The nanobody covered a surface of cell division control protein 45 homolog from Saccharolobus solfataricus where a strand lay beside helices, with hydrophobic side chains bordered by polar and charged ones. All structures and binding effects described here were predicted by computation, and none was measured experimentally.

Target sequence: MVKRNSKEIVMEVFLGEPNNQEIREVVRNVYSKDNLCLSAYYSIEPILFSFIISKNTKNSFTLSFIPEECETQIRLDANGKWIIDNKKKYFLGQNSFCSYLPITAEDVLPIVSCIITSTILDRRSLSEWELETIREMEKFDMTIEKNLKIPAYKTLPAFLSLMFSLDPYIPGISGNRENAISLIREVNASEISKLEDLNESQLNTLLFRIISTIVKENPKFTRDDIITDRFFYLDYDILELAFSLIYSFDTIGSNEILQFVLSSSYAEALISRFRQTLSKGFSINSIENKQSYYIVETSNLTSPLLAQIILLQLQKIRRDKMIVIRDNDRLFTSRFFIPSVKKEGLIKIDDRVKNLIGI

Starting nanobody: EVQLVESGGGLVQPGGSLRLSCAASGFTFSSYAMYWYRQAPGKGRELVAGIYSGGSTYYADSVKGRFTISRDNAKNTLYLQMNSLRPEDTAVYYCVTATAEGDQITIYWGQGTLVTVSS

Predicted complex (target, then binder):
Amino acid sequence: MVKRNSKEIVMEVFLGEPNNQEIREVVRNVYSKDNLCLSAYYSIEPILFSFIISKNTKNSFTLSFIPEECETQIRLDANGKWIIDNKKKYFLGQNSFCSYLPITAEDVLPIVSCIITSTILDRRSLSEWELETIREMEKFDMTIEKNLKIPAYKTLPAFLSLMFSLDPYIPGISGNRENAISLIREVNASEISKLEDLNESQLNTLLFRIISTIVKENPKFTRDDIITDRFFYLDYDILELAFSLIYSFDTIGSNEILQFVLSSSYAEALISRFRQTLSKGFSINSIENKQSYYIVETSNLTSPLLAQIILLQLQKIRRDKMIVIRDNDRLFTSRFFIPSVKKEGLIKIDDRVKNLIGI
Amino acid sequence: EVQLVESGGGLVQPGGSLRLSCAASGFTFSSYAMYWYRQAPGKGRELVAGIYSGGSTYYADSVKGRFTISRDNAKNTLYLQMNSLRPEDTAVYYCVTATAEGDQITIYWGQGTLVTVSS
Repeated sequence: MVKRNSKEIVMEVFLGEPNNQEIREVVRNVYSKDNLCLSAYYSIEPILFSFIISKNTKNSFTLSFIPEECETQIRLDANGKWIIDNKKKYFLGQNSFCSYLPITAEDVLPIVSCIITSTILDRRSLSEWELETIREMEKFDMTIEKNLKIPAYKTLPAFLSLMFSLDPYIPGISGNRENAISLIREVNASEISKLEDLNESQLNTLLFRIISTIVKENPKFTRDDIITDRFFYLDYDILELAFSLIYSFDTIGSNEILQFVLSSSYAEALISRFRQTLSKGFSINSIENKQSYYIVETSNLTSPLLAQIILLQLQKIRRDKMIVIRDNDRLFTSRFFIPSVKKEGLIKIDDRVKNLIGI
Repeated sequence: EVQLVESGGGLVQPGGSLRLSCAASGFTFSSYAMYWYRQAPGKGRELVAGIYSGGSTYYADSVKGRFTISRDNAKNTLYLQMNSLRPEDTAVYYCVTATAEGDQITIYWGQGTLVTVSS
């Protein structure tokens, strides 16, 4: 039986809980600046946060990925998330930077998408502060309900919803059209049935099969991991939209995030592209554990970040090395994993890149 | 240096039409999404329309069906055709883009062009 060491206990006490009121005030001050230079790390959440703020700057806005270049900084370290402004540091714990933004009708969709994306990438539940922030959006017709953690369960045929599920990743079902159809038939539903149309018996059988399959790879998976709070706005399923954002961010780059923030209906393009990609089917075929990276052999799964999200659930990797995708003869990663390369989207692993990252 | 220069604003009666132009320079125009924002007196900036590099468009609900965004990549020019204008369309209209260069993303705003819809 391993006990927590005294260093871990001291770390928790020293940093304390976030002062959410103080952080909200700092973010309001940053939000109100006429000119803003913001230094951030290269990830979806700080980029979404920055672009939402940029809509309010009057004269100029610059987002820099050079650490400490700007007086306003958003940072991530081993302890959590920080805002630095005018040389003062504010600790957010694990809370999304976006959970401190002023909530306006125009920004509901970008803000909630940012919060949900943050939880996916961090592999965590919503905090009480984050959930309270999302509940404030109910006055703008945000819908919150406890239901299946399966994408588009209200609108797509059930086999597509299952096929498109990346969190949870369902071994043998996710990315596999034939097996997803077969599972729906096993619960005595037609392949055009929606998951919300299933009766209690059908749903319980389906959940048993899903949980039984996942537990083989993750023994601690339970019903509580697949029945969660679900968020809908303007008929968008925010979970599906968050994964669509991750996919386009990782494979194309940050301009896709800017288009979404400036034009909320760009969500339709993001979701359509993601569904079209997933509908072709995909697989993760093998994993090679190298000293400084994982090589992941895939078919039709081009996002290294999505591959990481899946493989962490399967307990096949740790969050300690970058992901390199091998798809046939192509070997590539993305800027998320090697931000120093300074190229948006997918990055071919050639001699120049090998030299930059020391491999 | 990135420059965005709007033109075509003016006074027009309700139900009338105007066409705004934005001349862009200092970046590879065809590679970036372009946007029209507007700011009415005493209000914040709001998105009117956007067009991405591949040609897909977006419109705010308040202008959908009345306004058309377009771009001419050969001329580095963004357009907004405004039909069936209403008094609530009165605003300064801004051309907007963002560029990415290495470690920086910079959002550029034009100087704006005033549209007044009044009888």

Numbering is sequential along each chain and follows no antibody scheme. In the starting design, CDR3 formed backbone hydrogen bonds with target Phe61, Leu63 and Phe65, while binder Tyr35, Tyr37 and Leu47 gathered around target Leu262. Each variant was made from and compared with the reference, the best design up to that point.

## Variant 1

The edit p.Ala33Thr enlarged a CDR1 residue that had no consistent contact with the target. Predicted binding was essentially unchanged, and alanine was kept. Threonine also made no lasting contact, which probably explains the indifference.

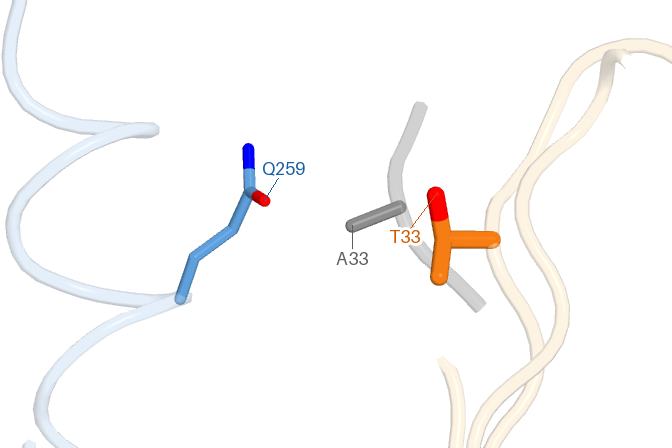
The edit p.Ala33Thr, with the old side chain in gray, the new one in orange and target Gln259 in blue. In every panel, a dashed line is a polar contact in that particular model; the discussion ignores those that don't recur across predictions.

## Variant 2

In CDR3, p.Gln104Glu replaced a glutamine that lay against target Thr62 and Ser64 and hydrogen-bonded to Glu69. The variant was a comparable predicted binder and was not retained. Glutamate still touched Thr62 and Ser64 but put a negative charge near Glu69, a mismatch that was apparently tolerated.

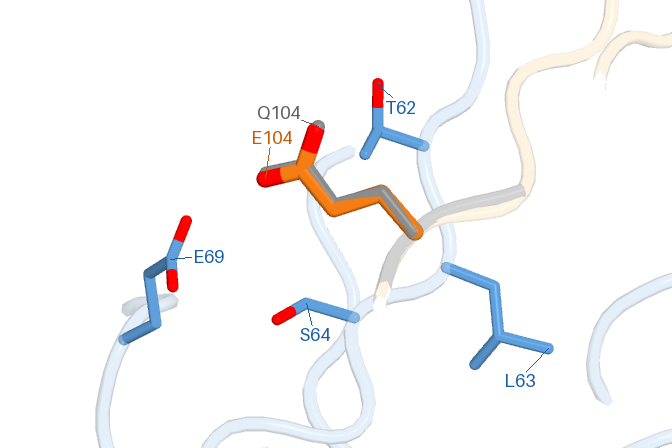
The edit p.Gln104Glu with target Thr62, Leu63, Ser64 and Glu69.

## Variant 3

The same glutamine, hydrogen-bonded to target Glu69, was replaced in p.Gln104Arg. This edit was predicted to improve binding and entered the reference. Arginine preserved the contacts with target Thr62 and Ser64 and formed a salt bridge with Glu69. That charge pairing, unavailable to glutamine or glutamate, was the likely benefit.

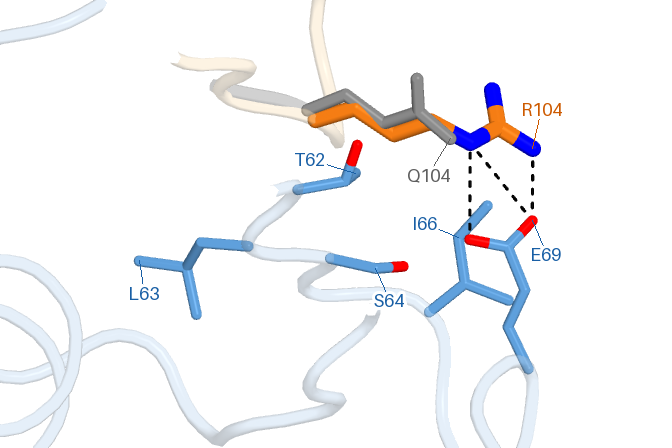
The edit p.Gln104Arg with target Thr62, Ser64, Ile66 and Glu69.

## Variant 4

The edit p.Ala98Leu lengthened a CDR3 side chain that only grazed target Leu258, on a helix. The result was a poorer predicted binder. Leucine made fuller contact with Leu258, but the salt bridge from binder Asp103 to target Arg335 was lost, as was the contact of binder Ile107 with target Phe51. The added bulk may have displaced the loop.

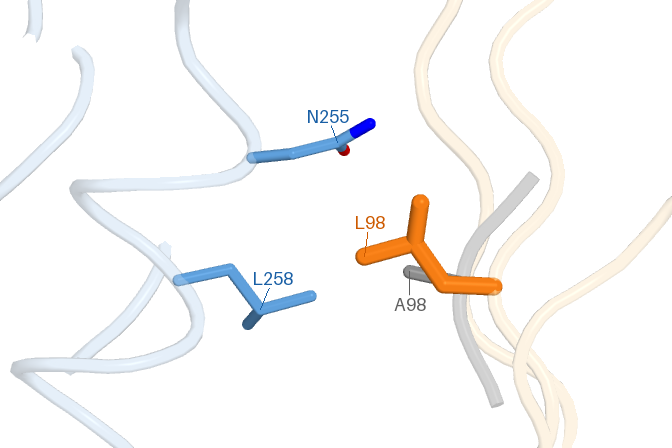
The edit p.Ala98Leu beside target Asn255 and Leu258.

## Variant 5

Binder Ile105 in CDR3, which nestled among target Phe51, Leu63 and Phe65, became aromatic in p.Ile105Phe. The edit was predicted to impair binding. Phenylalanine kept those neighbors and the backbone bond to Leu63, and also reached target Ser254 and Glu344, while binder Leu47 parted from target Leu262. The ring perhaps fitted less well than the compact, branched isoleucine despite its wider reach.

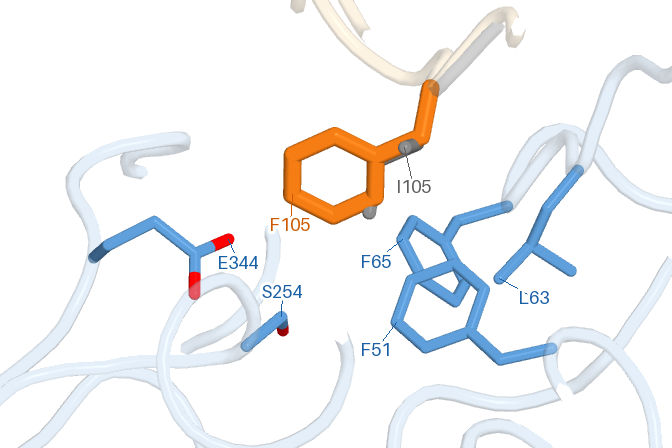
The edit p.Ile105Phe among target Phe51, Leu63, Phe65, Ser254 and Glu344.

## Variant 6

With p.Ala98Phe, a ring replaced the methyl group that brushed target Leu258. This variant was a poorer predicted binder than the reference. Phenylalanine lay against target Leu258 and Leu262, while binder Tyr35 and Leu47 lost touch with Leu262. As with leucine, new hydrophobic contact seemed to come at the expense of existing interactions.

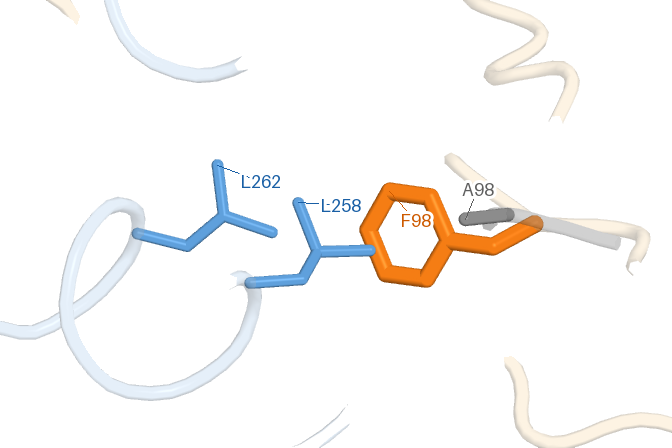
The edit p.Ala98Phe beside target Leu258 and Leu262.

## Variant 7

The edit p.Ala98Tyr placed a hydroxyl-bearing ring where alanine had lightly touched target Leu258. It was predicted to improve binding and was carried forward with Arg104. Tyrosine rested against target Asn255 and Leu258 and hydrogen-bonded to Asn255. Because phenylalanine lacks only the hydroxyl, this polar group probably made the bulk worthwhile.

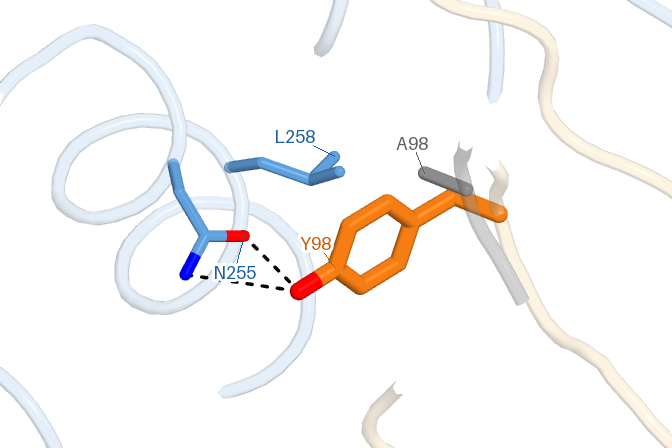
The edit p.Ala98Tyr beside target Asn255 and Leu258.

## Variant 8

In CDR2, p.Tyr58Ser removed a ring that leaned on target Ser263 and Ser265. A poorer predicted binder resulted. Serine hydrogen-bonded to Ser263 but no longer reached Ser265, and the backbone of binder Gly102 lost its bond to target Arg335. Either the smaller contact surface or such distant changes could have been responsible.

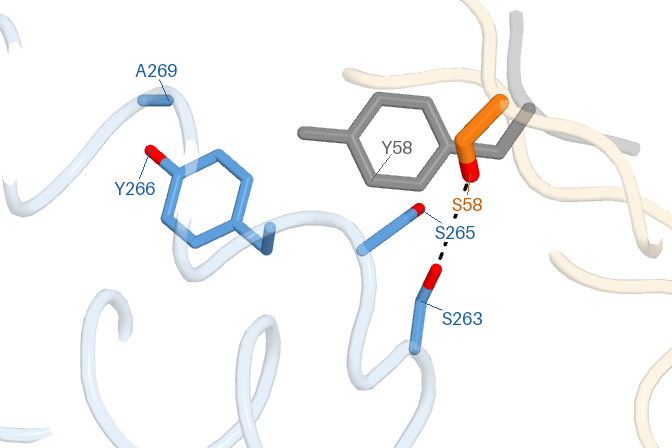
The edit p.Tyr58Ser with target Ser263, Ser265, Tyr266 and Ala269.

## Variant 9

The edit p.Ala100Asp introduced an acid at a CDR3 position with no persistent target contact. Predicted binding stayed about level, and the reference stood. Aspartate sat near the similarly charged target Glu344. Binder Tyr98 lost its hydrogen bond to target Asn255, while binder Tyr52 gained one to target Gln259, so gains and losses may have balanced.

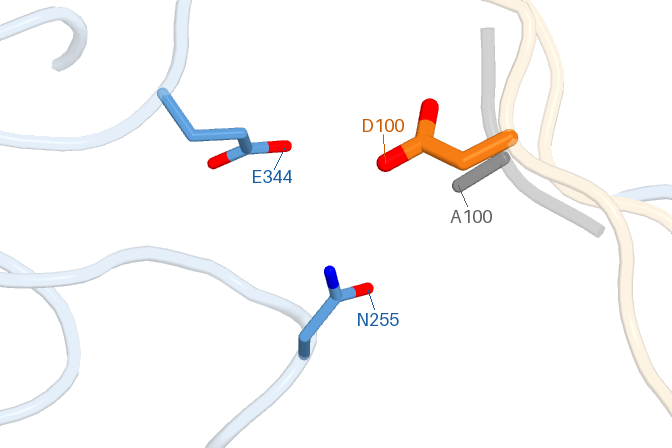
The edit p.Ala100Asp with target Asn255 and Glu344.

## Variant 10

The binder tyrosine adjoining target Ser263 and Ser265 gave way to a small branched residue in p.Tyr58Val. The variant was neither a better nor a poorer predicted binder, and tyrosine stayed. Valine only skimmed both serines, suggesting that close contact from a ring was dispensable here.

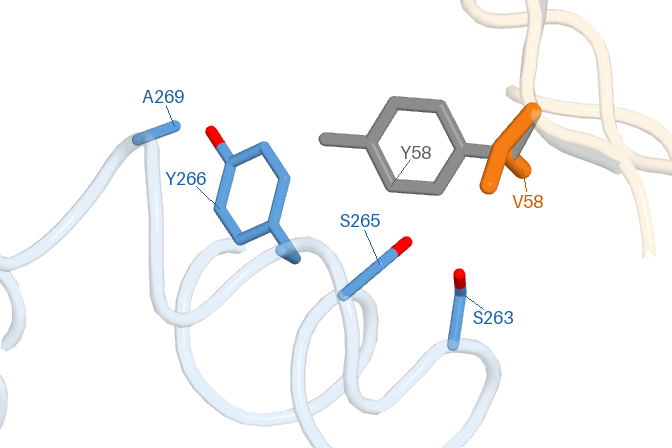
The edit p.Tyr58Val with target Ser263, Ser265, Tyr266 and Ala269.

## Variant 11

In p.Ala100Arg, a long basic side chain replaced the alanine that stood clear of the target. This better predicted binder became the reference. Arginine formed a salt bridge with target Glu344 and a hydrogen bond to Ser254. These probably outweighed its proximity to the positive target Arg335 and the loss of the salt bridge between binder Asp103 and target Lys342.

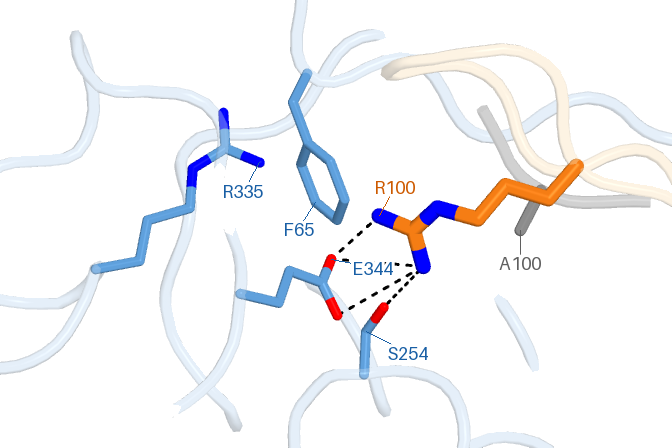
The edit p.Ala100Arg with target Phe65, Ser254, Arg335 and Glu344.

## Variant 12

The edit p.Ile105Met exchanged the isoleucine, which now touched target Phe51 and shared a backbone bond with Leu63, for an unbranched residue. It was predicted to impair binding. Methionine kept both interactions and reached target Leu258, but binder Ile107 lost contact with Phe51 and Leu258. Like phenylalanine, the longer side chain may have unsettled other packing.

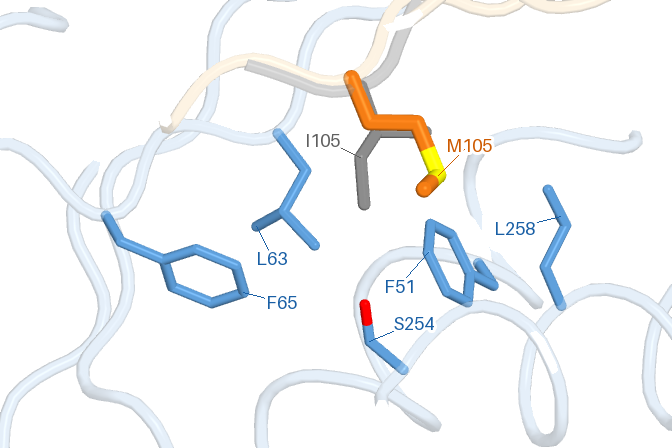
The edit p.Ile105Met among target Phe51, Leu63, Phe65, Ser254 and Leu258.

## Variant 13

The edit p.Tyr58Ser was repeated in the reference containing Arg100, where the tyrosine rested only against target Ser265. This time predicted binding was about the same, and the edit was not adopted. Serine made only glancing contact with target Ser263, and nothing changed elsewhere. The cost of removing the ring thus appeared to depend on the rest of the interface.

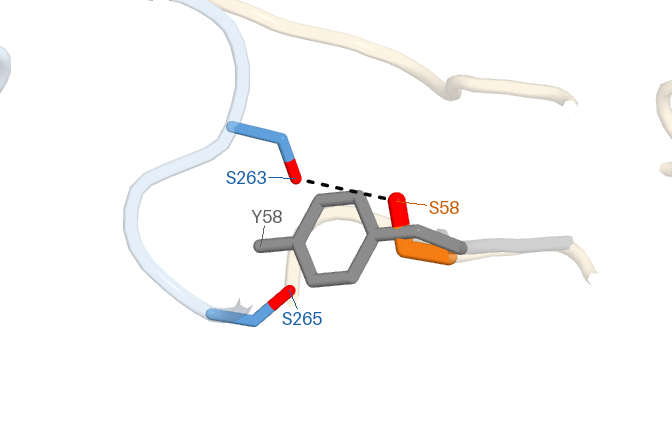
The edit p.Tyr58Ser beside target Ser263 and Ser265.

## Variant 14

The edit p.Arg100His replaced the arginine that paired with target Glu344 and hydrogen-bonded to Ser254. The variant was a far poorer predicted binder. Histidine, shorter and mostly uncharged at neutral pH, lost both interactions and scarcely reached target Ser254 and Asn255. Those losses likely contributed, although contacts also shifted around target Leu262 and Ser263.

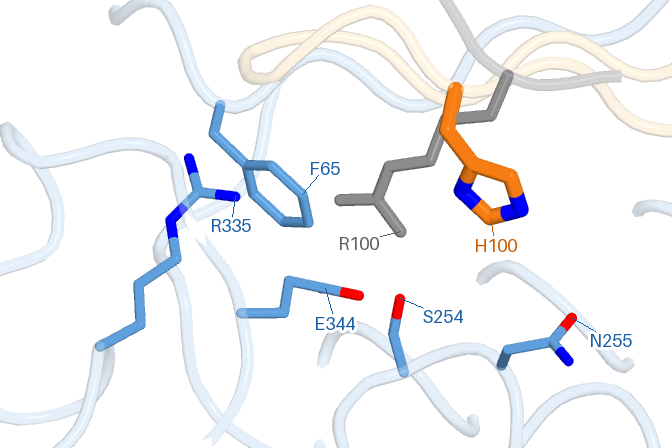
The edit p.Arg100His with target Phe65, Ser254, Asn255, Arg335 and Glu344.

## The resulting design

The best design overall was variant 11, p.Ala98Tyr/p.Ala100Arg/p.Gln104Arg. It was a far better predicted binder than the start, and its interface was modelled with confidence.

Final nanobody: EVQLVESGGGLVQPGGSLRLSCAASGFTFSSYAMYWYRQAPGKGRELVAGIYSGGSTYYADSVKGRFTISRDNAKNTLYLQMNSLRPEDTAVYYCVTYTREGDRITIYWGQGTLVTVSS

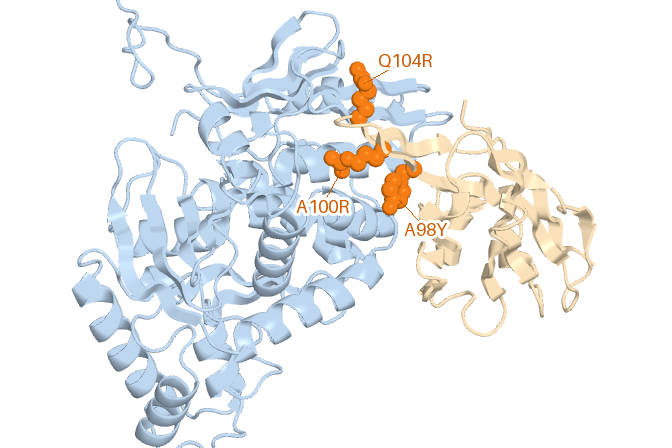
The whole final complex, with the target in pale blue, the binder in pale orange and the side chains that differ from the start as orange spheres.

The predictions favored a binder whose CDR3 backbone ran along the target strand, with binder Ile105 and Ile107 against target Phe51 and binder Asp103 paired with target Arg335. Around this core, they favored arginines at binder positions 100 and 104, facing target Glu344 and Glu69, and a tyrosine at 98 that could both cover target Leu258 and hydrogen-bond to Asn255.

They disfavored purely hydrophobic bulk at binder position 98, phenylalanine or methionine at 105, and especially histidine in place of Arg100. Acids at 100 or 104 and threonine at 33 brought no predicted gain, while position 58 accepted valine but tolerated serine only in the design carrying Arg100.